Side chains at the interface of a minibinder and a DUF1344 protein

The target is a DUF1344 domain-containing protein from Hyphomicrobiales: MIGLVGLCSLAGLQATSAHAASVTNQNGEPHTLAVTEDGVKSELVVGAGETLTFCLTGCFITLPNGDRAALAGPESVELVGDGAIINR

The starting design is a minibinder of 64 residues: SNENAETVYKVLYKFLRKQGEKNPRIRRLLESGAPLEEAVKVLAEDPEYADPADEIMDLLRKVA

Co-folded model of the target and the binder:
């Protein structure tokens, strides 16, 4: 009976936005994504093979190769090489 | 790569609306229907936003 209480608690505490973007790093090492959301600039470190949720209400991003993009929110971003594939 | 211009302007409008809450010049530009590029230029006068404003102008050039 030990694991069920922990799983329920974790699932019940996480808030997910239906409009958030996701980023998956397809590379073998960590990559950093610069994100500007609501006037706040931050860096998002995405580990090798890691998937993170971000960009809850729309944002601007800068990829490791310096390319820039706008995300409305529900996009899936795949970091490949120094760039990305953005699935809208 | 091909950036979606509609997405850029939509995200930019949301961002500028937020800035207009504390910047009456930006608010009045948005209310008057001025091109969003004009509001970005006003934002660039603020040292806190000069770097973000330059990045946004570069993105706007790519989708023009």
């Amino acid at each position: 009976m030990i694991g069920l209480v922990g799983l329920c608690s974790l699932a019940g505490l996480q808030a997910t936005s239906a409009h958030a973007a996701s980023v998956t790093n397809q590379n073998g090492e960590p990559h950093t994504l610069a994100v500007t959301e609501d006037g706040v600039k931050s860096e998002l470190v995405v580990g090798a093979g890691e998937t993170l949720t971000f960009c809850l209400t729309g944002c601007f991003i800068t990829l490791p190769n310096g390319d820039r993009a706008a995300l409305a929110g529900p996009e899936s971003v795949e970091l490949v090489g120094d760039g990305a594939i953005i699935n809208r | 790569s091909n950036e979606n211009a509609e997405t850029v302007y939509k995200v930019l409008y949301k961002f500028l609306r937020k800035q207009g809450e504390k910047n009456p010049r930006i608010r009045r530009l948005l209310e008057s229907g001025a091109p969003l590029e004009e509001a970005v230029k006003v934002l660039a006068e603020d040292p806190e936003y000069a770097d973000p404003a330059d990045e946004i102008m570069d993105l706007l050039r790519k989708v023009a």

Binder helices 1 and 4 lie against target strands that carry a nonpolar patch of Cys59, Phe60, Ala69 and Ala70, bordered by Lys41, Arg68 and several loops. All structures are modelled, and every binding outcome is computed from them rather than measured. Each mutant is compared with its parent, the best design so far.

Problem: What does E3M, in helix 1, do to the starting design?

Solution: Predicted affinity holds steady, and the parent stays. Glu3 rests against target Ala69, whereas Met3 meets target Arg68. Elsewhere, binder Lys18 gains a salt bridge to target Asp38 while binder Phe15 leaves target Phe60, among other shifts that may cancel out.

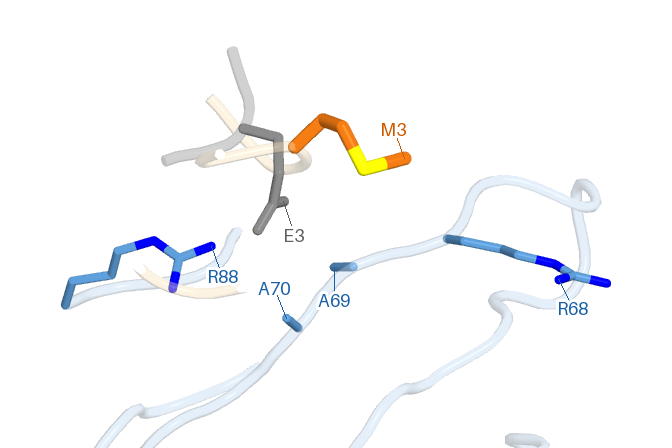
E3M near target Arg68 and Ala69, with the old side chain gray, the new one orange and target residues blue. The close-ups each come from a single predicted structure, whose polar contacts are dashed; a bond that most other predictions lack is treated as absent in the text.

Problem: How does E55Y fare in helix 4?

Solution: It is predicted to weaken binding and is dropped. Glu55 forms a salt bridge with target Lys41 and leans on target Arg68. Tyrosine gives up that charge, but the mutant cannot be placed reliably, so its contacts are unknown.

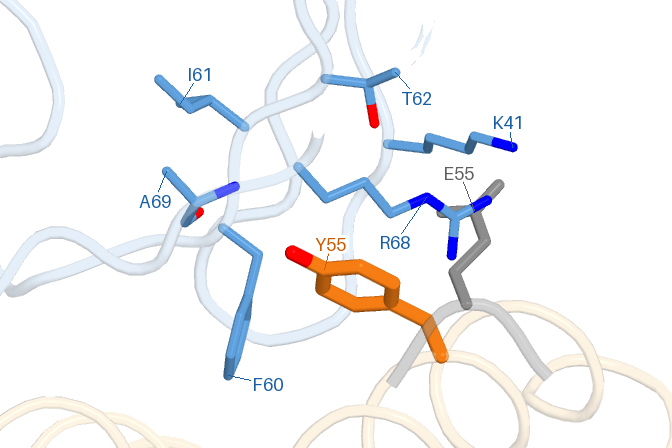
E55Y with target Lys41, Phe60 and Arg68.

Problem: What about isoleucine at the same position, E55I?

Solution: Predicted affinity rises sharply, and this mutant becomes the parent. Ile55 lies against target Lys41 and Arg68, whose long carbon stems plausibly suit a nonpolar neighbour. The Glu55 salt bridge is gone, but binder Asp51 now pairs with target Lys41, and binder Lys18 with target Asp38.

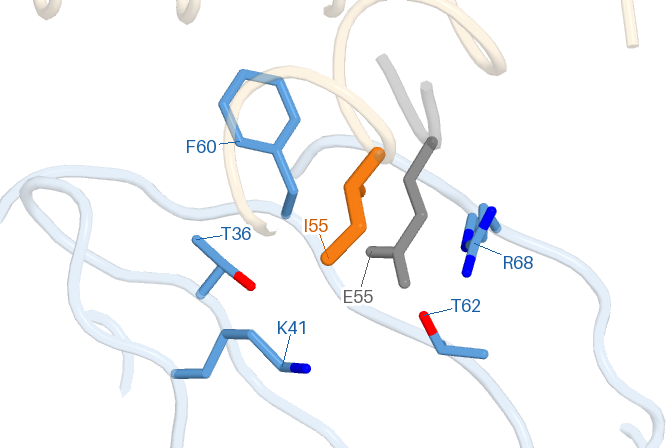
E55I with target Lys41, Phe60 and Arg68.

Problem: What follows when P52T replaces a proline in helix 4?

Solution: The mutation is predicted to strengthen binding and is carried forward. Pro52 touches target Thr36 and Gly39, while Thr52 keeps only Thr36. These contacts do not explain the gain, though restoring a backbone amide hydrogen may help the helix.

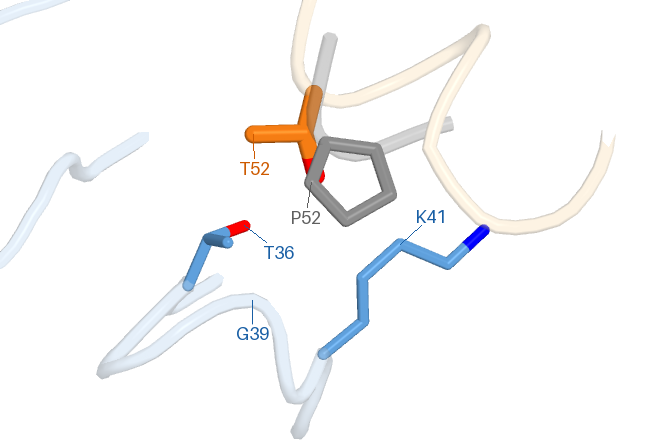
P52T beside target Thr36, Gly39 and Lys41.

Problem: Does a smaller ring in helix 4, Y49H, make a difference?

Solution: It is predicted to be tolerated, with no gain to keep. Tyr49 sits against target Gly39 and His49 only grazes it, suggesting that this loop contact contributes little.

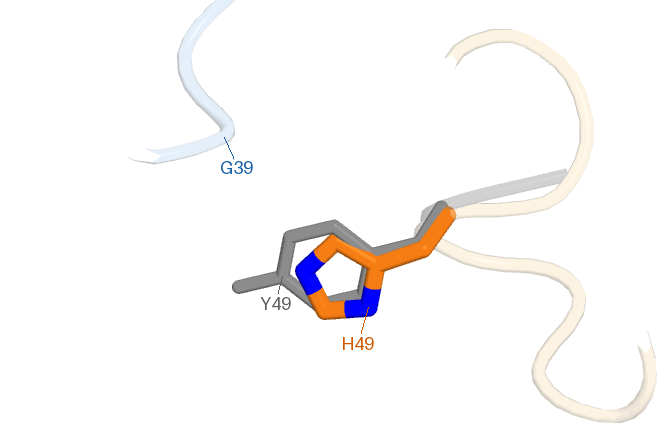
Y49H beside target Gly39.

Problem: How does the parent respond to I55Y?

Solution: Predicted affinity falls steeply, so Ile55 stays. In the parent it nestles against target Arg68, while the mutant yields no trustworthy bound arrangement. Both tyrosine mutants suggest that a large ring fits poorly here.

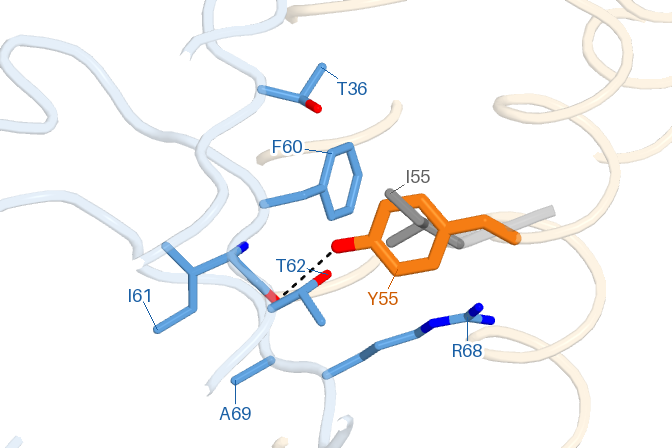
I55Y with target Thr36, Phe60 and Arg68.

Problem: What is the effect of L59F in helix 4?

Solution: It is predicted to be very damaging and is rejected. Like Leu59, Phe59 meets target Phe60, Arg68 and Ala69. However, binder Val11, Thr52 and Ile55 lose target Ala70, Thr36 and Arg68, respectively. Although the latter two binder residues find new partners, the rigid ring seems to disturb the surrounding fit.

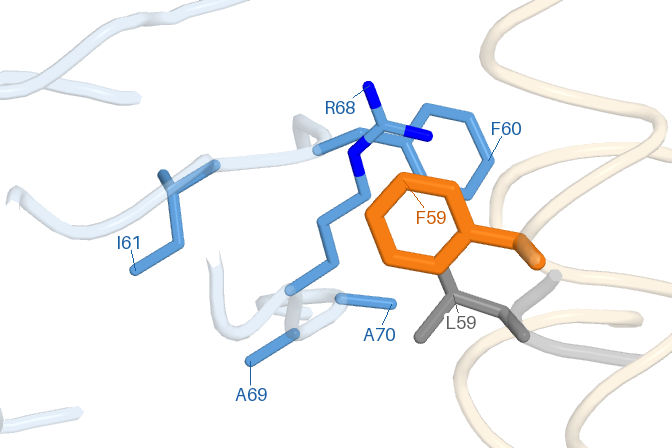
L59F among target Phe60, Arg68 and Ala69.

Problem: What happens when Y49T removes the ring at position 49?

Solution: Predicted binding is about the same, and the parent stands. Thr49 loses target Gly39 and finds no lasting partner, while binder Asp54 gains a salt bridge to target Arg68. The ring appears dispensable.

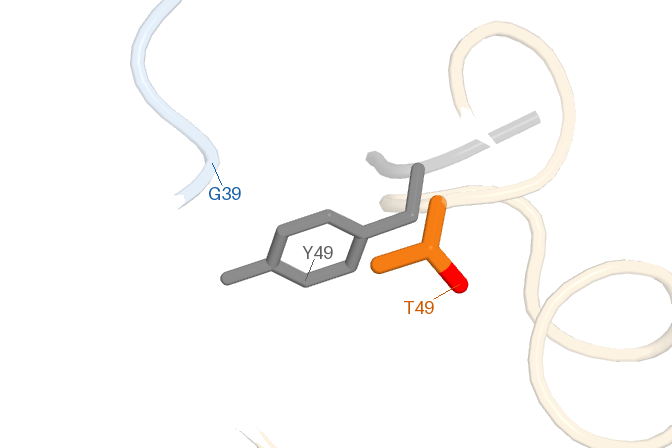
Y49T near target Gly39.

Problem: How does a charge reversal in helix 1, E3R, turn out?

Solution: It is predicted to be neutral and is not kept. Contact moves from target Ala69 to target Arg88. With glutamate, methionine and arginine all comparable, charge at binder position 3 seems unimportant.

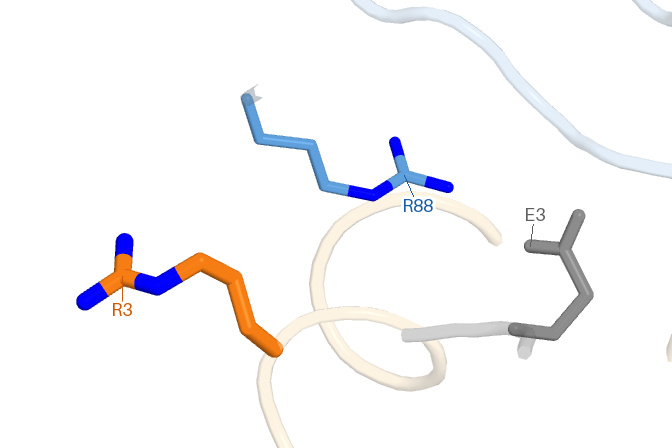
E3R near target Arg88, with the old binder laid onto the new pose.

Problem: What comes of lengthening a helix 1 side chain with V11L?

Solution: Predicted affinity falls, and valine is retained. Val11 fits among target Cys59, Phe60, Ala70 and Ala72, whereas Leu11 trades the alanines for target Gly58. Binder Tyr49 and Thr52 also lose contacts, and a new salt bridge from binder Asp54 to target Arg68 apparently cannot compensate.

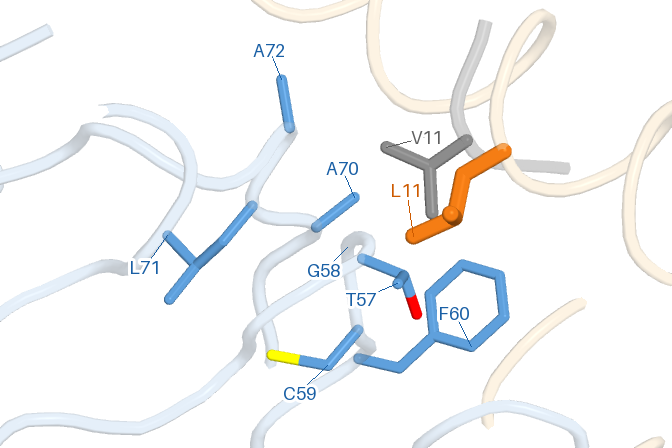
V11L among target Gly58, Cys59, Phe60, Ala70 and Ala72.

Problem: And what of shortening one in helix 4 with L59A?

Solution: This is predicted to weaken binding greatly, so Leu59 remains. Ala59 still reaches target Phe60 but no longer Arg68 or Ala69. Taken with L59F, this suggests a space that alanine underfills and phenylalanine crowds.

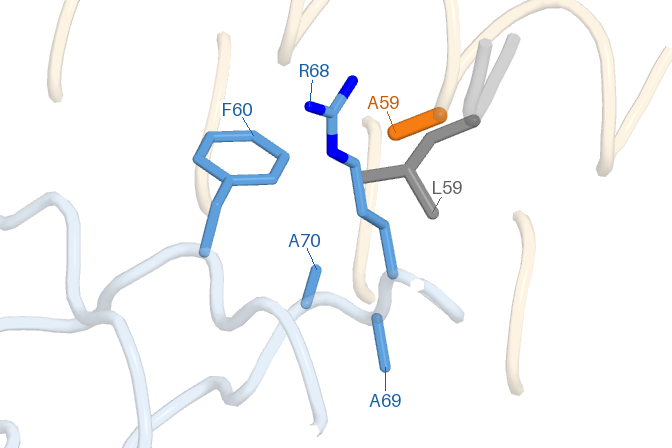
L59A with target Phe60, Arg68 and Ala69.

Problem: Does removing a charge from helix 4 with D54Q matter?

Solution: Predicted affinity hardly moves, and the parent is unchanged. Both Asp54 and Gln54 merely brush target Arg68, as might be expected at the rim of an interface.

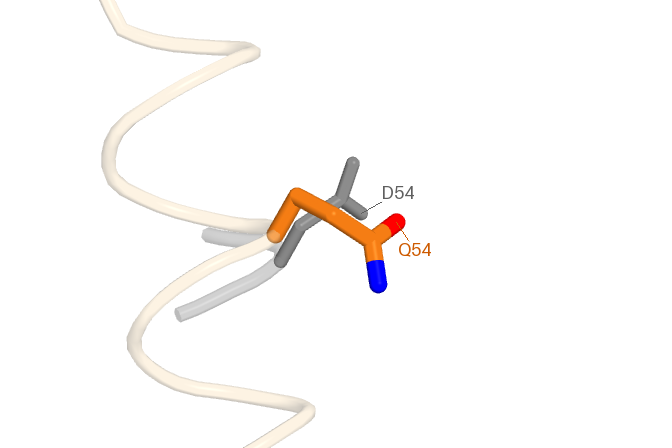
D54Q, with no target residue close enough to be drawn.

Problem: How does V8Y, an aromatic substitution in helix 1, perform?

Solution: It is predicted to be damaging and is set aside. Val8 makes only glancing contact with target Ala70, while Tyr8 presses on both Ala70 and Phe60. The added contact does not explain the loss, although the ring may be too bulky to sit comfortably.

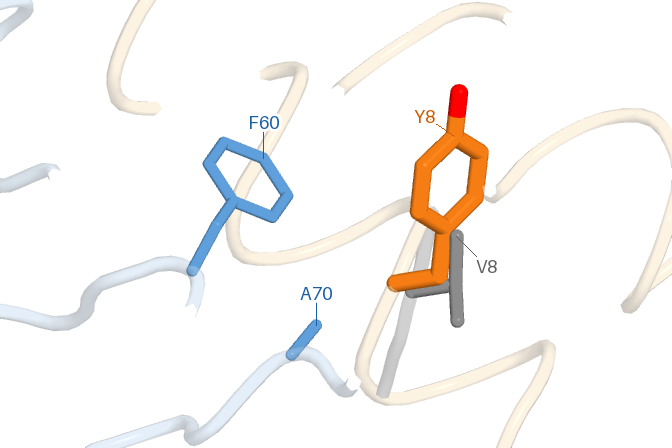
V8Y beside target Phe60 and Ala70.

Problem: What does N4E do near the start of helix 1?

Solution: It is predicted to be advantageous and joins the parent. Glu4, like Asn4, scarcely reaches target Arg88, but binder Glu3 now rests on that arginine, and binder Lys62 hydrogen-bonds to the backbone of target Arg68. The benefit may be indirect, or may reflect attraction between the new negative charge and the nearby arginines.

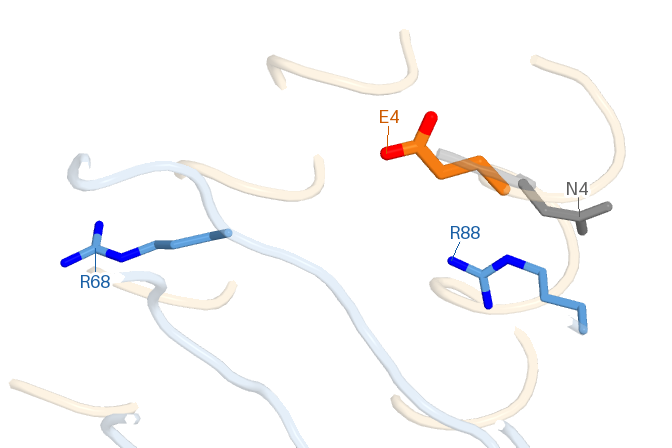
N4E with target Arg68 and Arg88.

Problem: How does V11I, which keeps valine's branching and adds a carbon, compare?

Solution: Predicted affinity drops sharply, and Val11 stays. Like leucine, Ile11 touches target Gly58, Cys59 and Phe60 but loses Ala70 and Ala72. Binder Val8 also parts from target Ala70. Even one extra carbon seems too much for this spot.

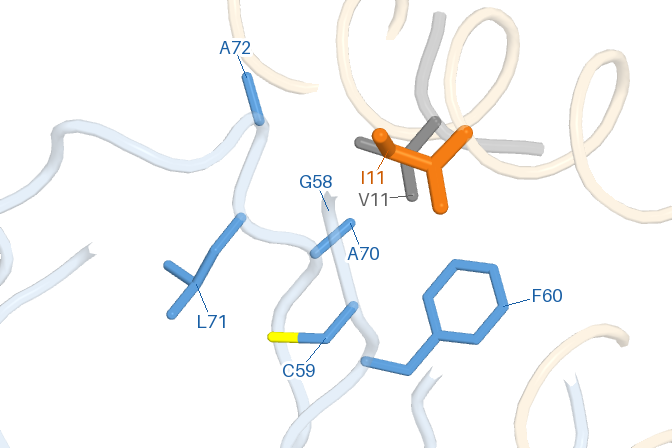
V11I among target Gly58, Cys59, Phe60, Ala70 and Ala72.

Problem: What is the result of T7Y in helix 1?

Solution: Binding is predicted to weaken severely, and the mutant is discarded. Thr7 lies along target Ala70, Leu71 and Ala72, while Tyr7 keeps only Ala72 and reaches target Arg88. A short side chain probably lets the helix sit close to this strand.

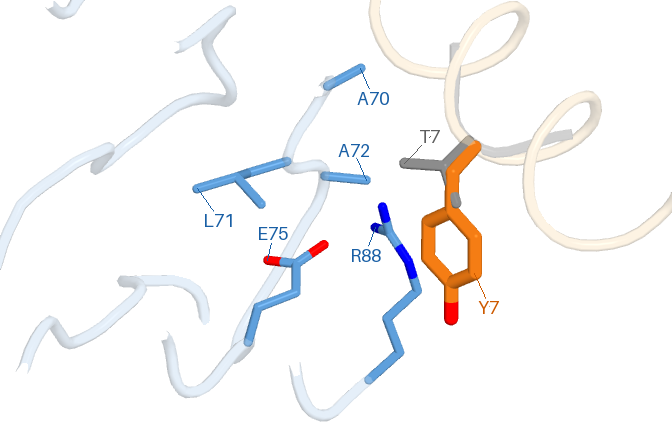
T7Y with target Ala70, Leu71, Ala72 and Arg88.

Problem: What changes with K14Q, farther along helix 1?

Solution: The mutation is predicted to be tolerated but is not adopted. Lys14 donates a hydrogen bond to the backbone of target Thr57, a residue that Gln14 only skims. That bond seems to add little, perhaps because water competes for it.

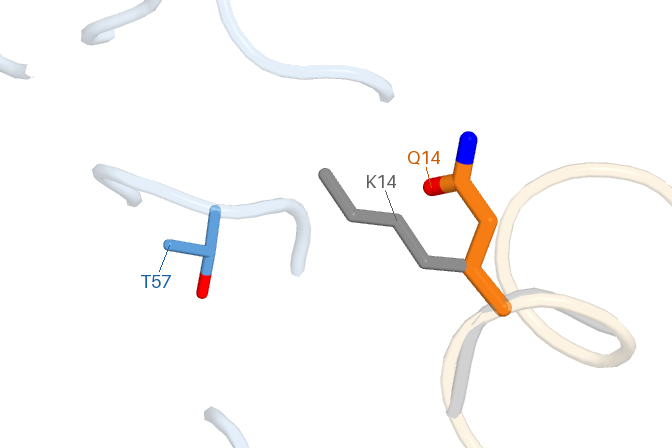
K14Q beside target Thr57.

The best design carries N4E, P52T and E55I, and is predicted to bind far better than the start, with a confidently modelled interface: SNEEAETVYKVLYKFLRKQGEKNPRIRRLLESGAPLEEAVKVLAEDPEYADTADIIMDLLRKVA

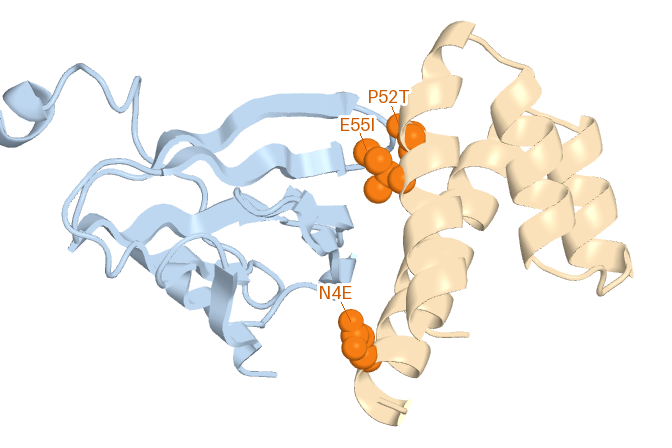
The whole final complex, with the target pale blue, the binder pale orange and the side chains that differ from the start as orange spheres.

Against this target, the predictions favor closely sized side chains over the nonpolar patch. Binder Thr7 and Val8 sit by target Ala70, while binder Val11, Ile56 and Leu59 surround target Phe60. In the binder, they also favor a branched nonpolar isoleucine at 55, threonine over proline at 52, and glutamate over asparagine at 4.

Around that core, the model pairs binder Lys18, Asp51, Asp58 and Lys62 with target Asp38, Lys41, Arg68 and Asp67, respectively, though no mutant tests these salt bridges directly. Binder positions 3, 14, 49 and 54 accept the substitutions tried. The predictions argue against aromatic rings at binder positions 7, 8, 55 and 59, against enlarging Val11, and against trimming Leu59 to alanine.